User: The target is the DUF3883 domain-containing protein from Priestia megaterium.

Target sequence: MGFNGEILVLNCEKQDLINHGRPDLAEQVVHTSVIEGDGAGFNTLSFTPHGEPKFIEVKTTTGGKGTPFTMTLNEVAFSEIHANHYYLYRLYNYNRIMNSGELYILEGDISRERELLATQFRVY

Starting nanobody, numbered sequentially like the target: QVQLVESGGGLVQPRGSLRLSCAASGFTITNAVFSWYRQAPGKEREMVSTIILRSDDTNYSDSVKGRFTISRDNAKNTVYLHMNSLKPEDTAVYYCNAVWGREEPWGQGTQVTVSS

A model of the two together, with the target as the first chain:
């Protein structure tokens, strides 16, 4: 249940780019995968004010700042490979009625920023 | 095995033109994000232009907008930077970068020098 939170982040990214004098970049912010290969590890494409691509994964919770979240192995690998372009936006205290919340951002390789605990296994 | 190879740099007079090429191998460019960066001596590397191949969206830094054009040729698996109205401040090593799945190759760079 993160789609509305993802849209909130997308709109905030657009406004930040407008505020930095880059409405051209704001028009290109999109919610979707725009790359191929081993699959996408993010859900929003945005840009720095200088035009560098930002690959954003949004993780939404109605819980507080310390609420754990999950990542797939593909998402973790994507953050490692594209550490210079990767951003994890944690939207917390999310209010579904007001469509509002608070944000912290993890930049780069998530495996270097946080402790990861394996929770699910596929047995063959 | 994924590689980018830049070419087309050189010495050019002010107001001249150059076309840089970034030939990709080991993957098909059609669903990648390509960027051109440049780095002048003693300066930080800066973004020049980006193309999102899936949507054909392009963007440019303010310093090159209106003068440079990024494009692609899917049959040649190549992205181009067409540089027109060149200025001495465009002198730099130009690098091609691609984001494709869990790969992010960089080219080795090609020197562009615009005489003053």
């Amino acid at each position: 249940m993160g789609f509305n939170g993802e849209i909130l982040v997308l709109n905030c990214e657009k406004q930040d780019l407008i505020n930095h004098g880059r409405p051209d970049l704001a028009e290109q912010v999109v919610h979707t995968s725009v790359i191929e290969g081993d699959g996408a590890g993010f859900n929003t494409l945005s840009f720095t004010p200088h035009g560098e691509p930002k690959f954003i994964e949004v993780k939404t919770t109605t819980g507080g700042k310390g609420t754990p979240f999950t990542m797939t192995l593909n998402e973790v690998a994507f953050s490692e490979i594209h550490a210079n372009h990767y951003y994890l936006y944690r939207l917390y205290n999310y209010n579904r009625i007001m469509n509002s919340g608070e944000l912290y951002i993890l930049e780069g390789d998530i495996s270097r920023e946080r402790e990861l605990l394996a929770t699910q296994f596929r047995v063959y | 095995q994924v590689q980018l190879v830049e070419s087309g740099g050189g010495l050019v007079q002010p107001r001249g033109s150059l076309r840089l090429s970034c030939a990709a191998s080991g993957f098909t460019i059609t669903n990648a994000v390509f960027s051109w960066y440049r780095q002048a001596p003693g300066k930080e590397r800066e973004m020049v232009s980006t193309i999102i191949l899936r949507s054909d969206d392009t963007n440019y830094s303010d310093s090159v907008k209106g003068r440079f054009t990024i494009s692609r040729d899917n049959a040649k698996n190549t992205v181009y930077l067409h540089m027109n109205s060149l200025k001495p401040e465009d002198t730099a090593v130009y690098y091609c970068n691609a984001v494709w799945g869990r790969e992010e190759p960089w080219g080795q760079g090609t020197q562009v020098t615009v005489s003053s």

Advisor: All structures and binding effects here are predictions from modelled interfaces, not measurements.

User: What does Thr58Glu do in the binder's CDR2?

Advisor: Predicted affinity is essentially unchanged, and the starting design remains the parent sequence. Both residues hydrogen-bond to target Gln28 through their backbone, which may explain the tolerance.

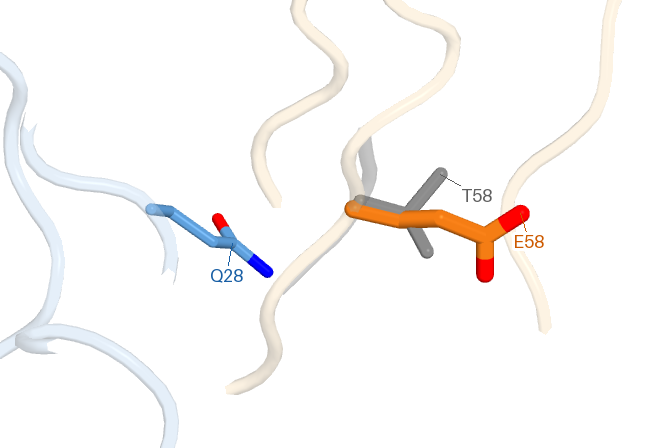
Thr58Glu beside target Gln28, with the old side chain gray, the new one orange and the target blue. Here and below, any dashes link polar atoms that lie close in one sampled model; some don't hold up in repeat predictions, and the text doesn't count them.

User: What about Ser55Ile in CDR2, with Trp100Tyr and Arg102Leu in CDR3?

Advisor: The predicted loss is large, so the parent stays. Of the original residues, only Arg102 has a steady contact, with target Ile81. The candidate cannot be placed reliably, leaving the cause open.

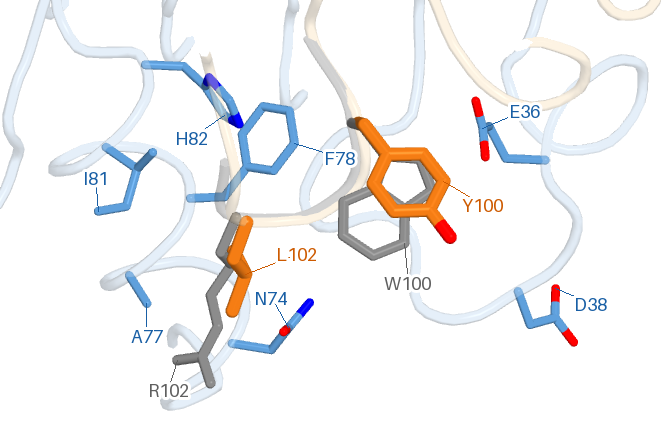
Arg102Leu and Trp100Tyr near target Phe78, Ile81 and His82.

User: And Arg102Leu alone?

Advisor: It is predicted to boost binding and is carried forward. Position 102 moves from target Ile81 to Ala77 and Phe78, a nonpolar helix surface that plausibly suits leucine better than charged arginine. The previous loss therefore seems to involve the other two mutations.

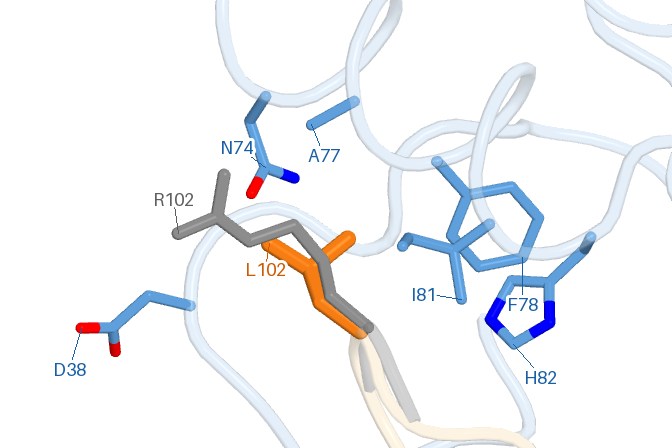
Arg102Leu near target Ala77, Phe78 and Ile81.

User: How do Arg54Val, Asn59Thr and Leu102His fare?

Advisor: Predicted affinity decreases sharply, and the candidate is dropped. The replaced residues rest against target Val34, Leu25 and the Ala77/Phe78 patch, respectively. With no trustworthy structure for the candidate, blame cannot be assigned.

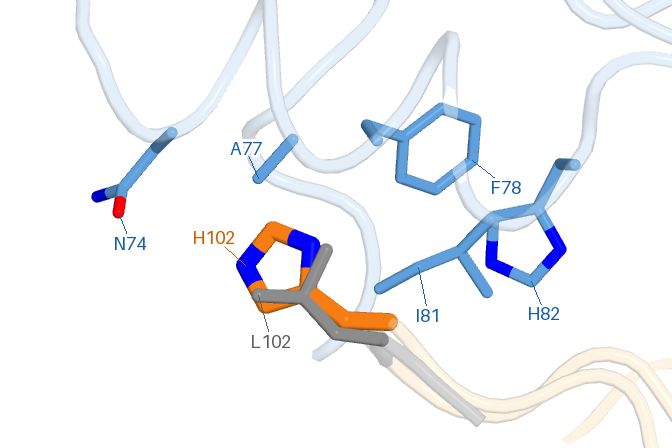
Leu102His near target Ala77 and Phe78.

User: What happens with Val99Tyr in CDR3?

Advisor: The modelled interaction gets weaker, so the parent is kept. Tyrosine retains valine's contacts with target Phe55 and His82, reaches Pro53 and hydrogen-bonds to His85. However, binder Val33 loses Pro53 and Phe55, and binder Glu104 loses its bond to His85. The ring may be displacing its neighbors.

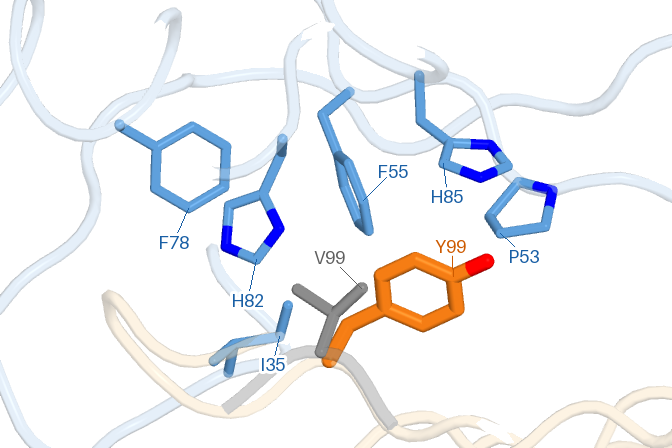
Val99Tyr among target Pro53, Phe55, His82 and His85.

User: What about Arg54Met in CDR2?

Advisor: It is computed to be unfavorable and is not kept. Arginine lies against target Val34, whereas methionine finds no lasting partner. Binder Asn31, Val33 and Ile52 also lose contacts along target Val34 to Glu36, suggesting that arginine helps seat both loops.

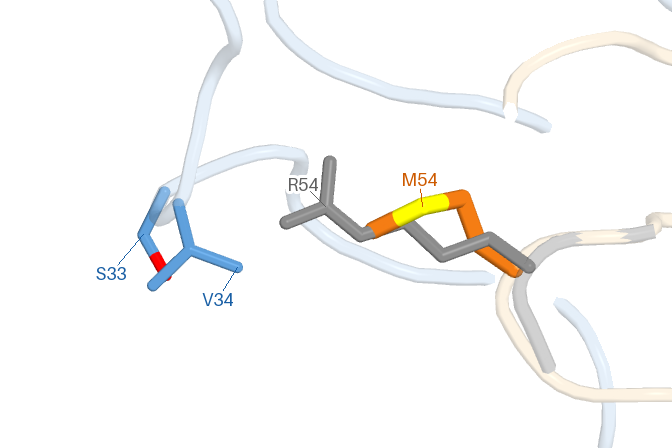
Arg54Met beside target Ser33 and Val34.

User: Suppose Val33Ile in CDR1 joins Val99Tyr, Trp100Leu and Gly101Arg.

Advisor: Predicted affinity increases, making this the parent sequence. Ile33 keeps target Ile35 and Phe55 and trades Pro53 for Val34 and Leu45, while Tyr99 covers Pro53 and bonds to His85. Leu100, replacing a loosely engaged tryptophan, takes over Gly101's backbone hydrogen bond to target His82, and Arg101 meets Ala40. Tyrosine's value may depend on its neighbors, though no single mutation can be credited.

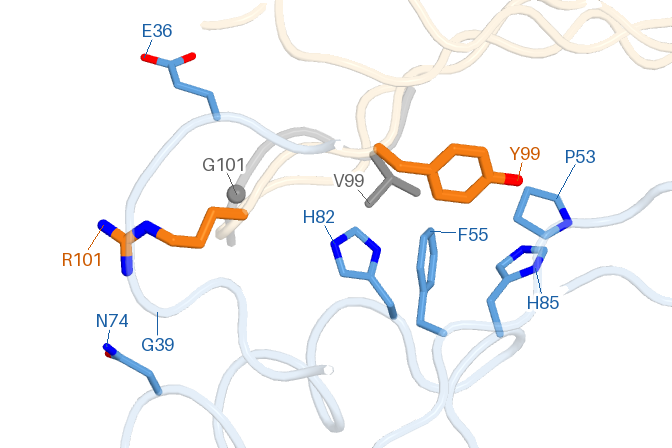
Val99Tyr and Gly101Arg near target Pro53, Phe55, His82 and His85.

User: How about Tyr99Ala, Arg101Gly and Leu102Phe?

Advisor: Together they bring a large predicted loss and are discarded. Phe102 spreads across target Asn74, Ala77, Phe78 and Ile81, and Gly101 gives up Ala40 but bonds to His82. Ala99 retains only Phe55 from tyrosine's contacts, so an underfilled site is one possible cause.

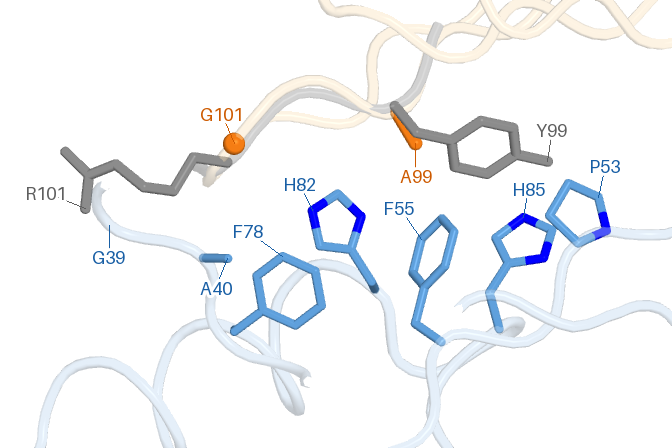
Tyr99Ala and Arg101Gly near target Ala40, Phe55 and His82.

User: What do Ile33Val, Thr50Val and Arg54Val do?

Advisor: They are predicted to diminish binding, and the parent stands. Val33 keeps target Val34 but loses Ile35, Leu45 and Phe55. In CDR2, Val50 reaches target Pro53, while Val54 exchanges arginine's hydrogen bond to the Ser33 backbone for contact with Val34 and Glu36. Thinner packing and the lost bond could both matter.

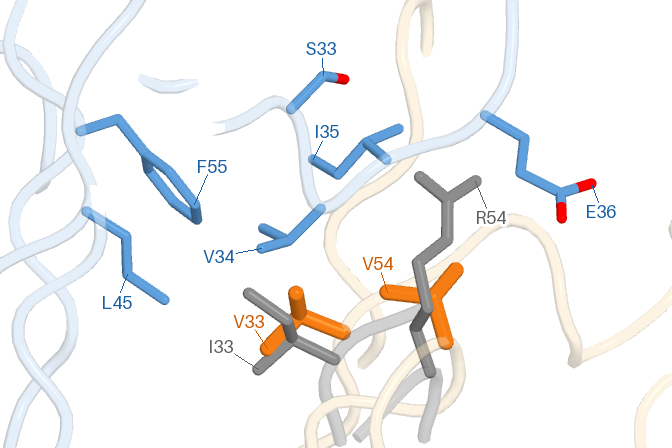
Ile33Val and Arg54Val near target Ser33, Val34, Leu45 and Phe55.

User: And Ile33Leu, Thr58Tyr and Arg101Leu?

Advisor: The modelled interaction gets stronger, and this candidate becomes the parent. Leu101 lies against target Phe78 rather than Ala40, a natural pairing of nonpolar side chains. Leu33 settles on target Leu45 and Pro53, and Tyr58 preserves the backbone bond to Gln28. Binder Thr50 also gains contact with target Phe47 and a hydrogen bond to the Gly51 backbone.

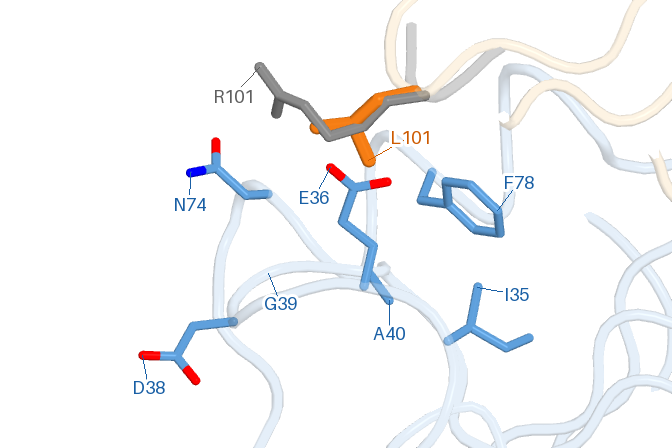
Arg101Leu near target Ala40 and Phe78.

User: What about Ser55Lys, Leu101Arg and Glu103Gly?

Advisor: This set is computed to be strongly unfavorable and is rejected. It removes the leucine touching target Phe78, whereas Ser55 has no steady partner and Glu103 only grazes target Ile81 and His82. The candidate's placement is too uncertain to explain more.

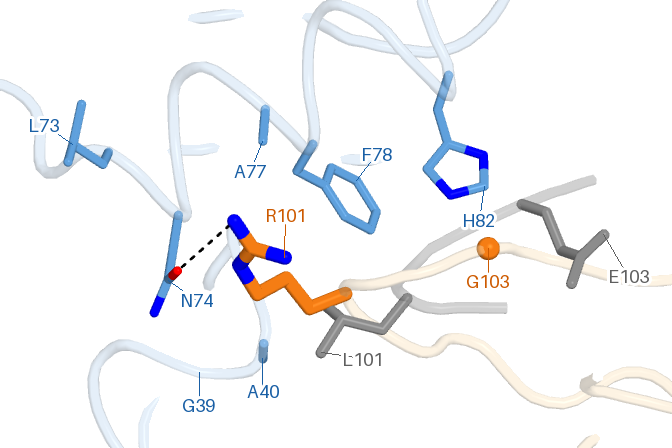
Leu101Arg and Glu103Gly near target Phe78 and His82.

User: And Arg54Lys with Leu101Arg and Glu103Gly?

Advisor: Predicted affinity again falls steeply, with no dependable binding position, so the parent stays. Lysine preserves the charge of Arg54, which now lies against target Glu36. The two shared CDR3 mutations are suspects, but are not isolated here.

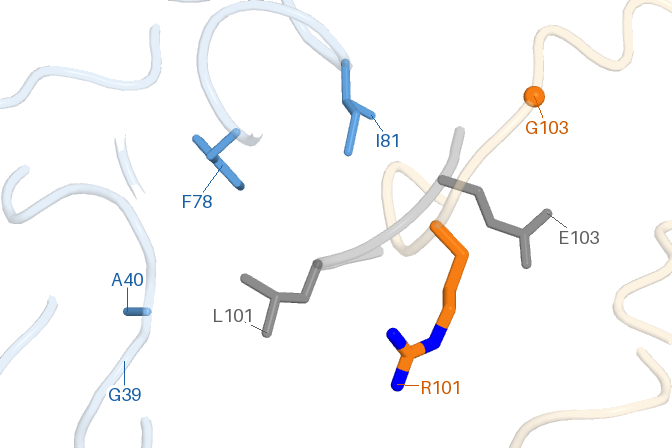
Leu101Arg and Glu103Gly, overlaid on the parent's pose, near target Phe78 and Ile81.

User: How do Leu33Asp, Arg54Lys and Tyr58Leu compare?

Advisor: The modelled interaction gets much weaker, and they are not adopted. No reliable structure emerges. Aspartate would put a charge where leucine meets nonpolar target Leu45 and Pro53, which is probably costly, although the other mutations may contribute.

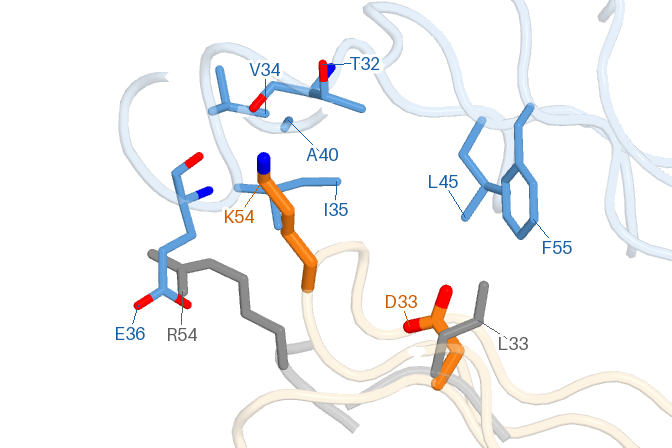
Leu33Asp and Arg54Lys, overlaid on the parent's pose, near target Glu36, Leu45 and Phe55.

User: What about Arg54Lys, Tyr99Val and Leu101Lys?

Advisor: A large predicted loss leaves the parent in place. The arrangement is uncertain, but shrinking the binder residue beside target Phe55 and charging the one beside Phe78 could undermine both patches.

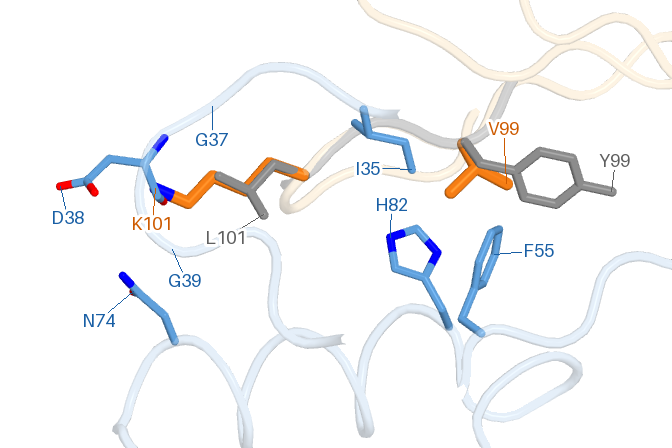
Leu101Lys and Tyr99Val near target Asp38, Phe55 and His82.

User: What does Tyr99Met do by itself?

Advisor: It is predicted to diminish binding greatly and is not kept. Methionine still touches target Phe55, His82 and His85 but misses Pro53, and binder Thr50 loses target Phe47 and Gly51. In this parent, a broad, rigid ring seems to fill the site better than a flexible chain.

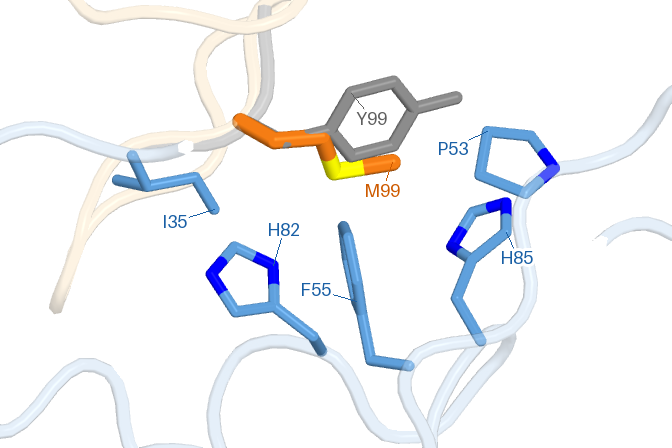
Tyr99Met among target Pro53, Phe55, His82 and His85.

User: And Leu101Arg by itself?

Advisor: Predicted affinity decreases, so leucine stays. Arginine only skims target Phe78 and nearby residues, including acidic Glu36 and Asp38, and binder Thr50 again loses Phe47 and Gly51. Firm nonpolar contact appears more useful here than a positive charge, which supports a role for Leu101 in the earlier gain.

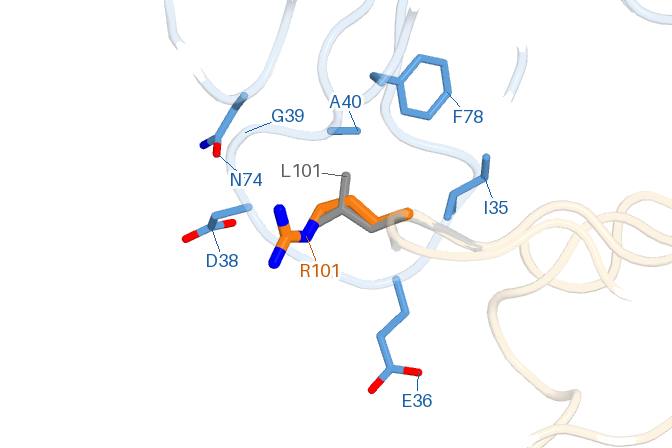
Leu101Arg near target Glu36, Asp38 and Phe78.

User: How do Asp57Tyr, Asn59Trp and Leu102Ser fare?

Advisor: They are computed to be highly unfavorable, and the parent is retained. Asp57 touches target Gln28, Asn59 touches Leu25 and bonds to Gln28, and Leu102 now only brushes Ile81. Two large rings might crowd the Leu25/Gln28 helix, but no credible structure confirms this.

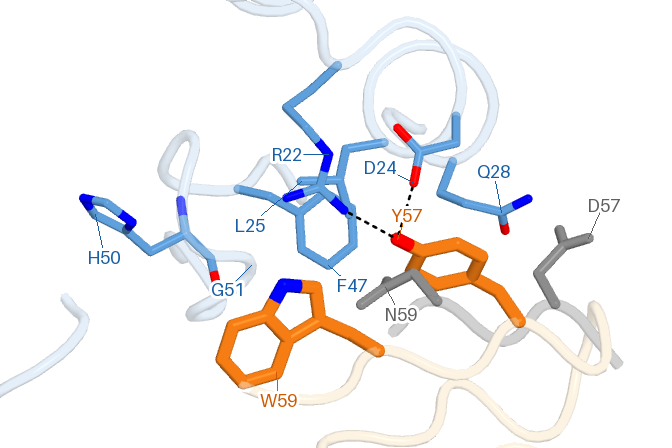
Asn59Trp and Asp57Tyr near target Leu25 and Gln28.

User: Which design is best overall, and what does this target want?

Advisor: The best carries Val33Leu, Thr58Tyr, Val99Tyr, Trp100Leu, Gly101Leu and Arg102Leu. It has a confidently modelled interface and far stronger predicted binding than the start.

Final sequence: QVQLVESGGGLVQPRGSLRLSCAASGFTITNALFSWYRQAPGKEREMVSTIILRSDDYNYSDSVKGRFTISRDNAKNTVYLHMNSLKPEDTAVYYCNAYLLLEEPWGQGTQVTVSS

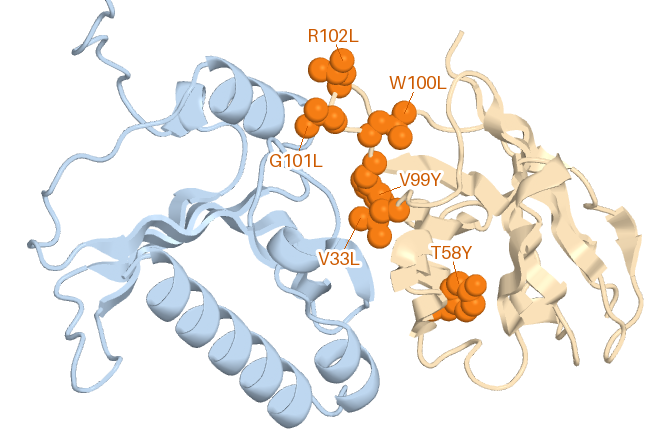
The final complex, with the target pale blue, the binder pale orange and side chains that differ from the start as orange spheres.

The predictions favor nonpolar coverage of the target's strands and Phe78: leucine at binder position 33 against Leu45 and Pro53, tyrosine at 99 across Pro53, Phe55, His82 and His85, and leucine at 101 against Phe78. The tyrosine helps only in the right surroundings. Leucine is also preferred to arginine at 102, though its final contact is faint.

Around that core, they favor keeping binder Arg54 beside target Glu36, Thr50 bonded to Gly51, and Asn59 bonded to Gln28. Binder positions 58 and 100 bond to target Gln28 and His82 through their backbone, so their side-chain needs are less defined.

They disfavor methionine at 54 or 99 and arginine at 101. On the weaker evidence of combined mutations, they also argue against a small residue at 99 in the final setting, a charge at 33, and bulky rings at 57 and 59.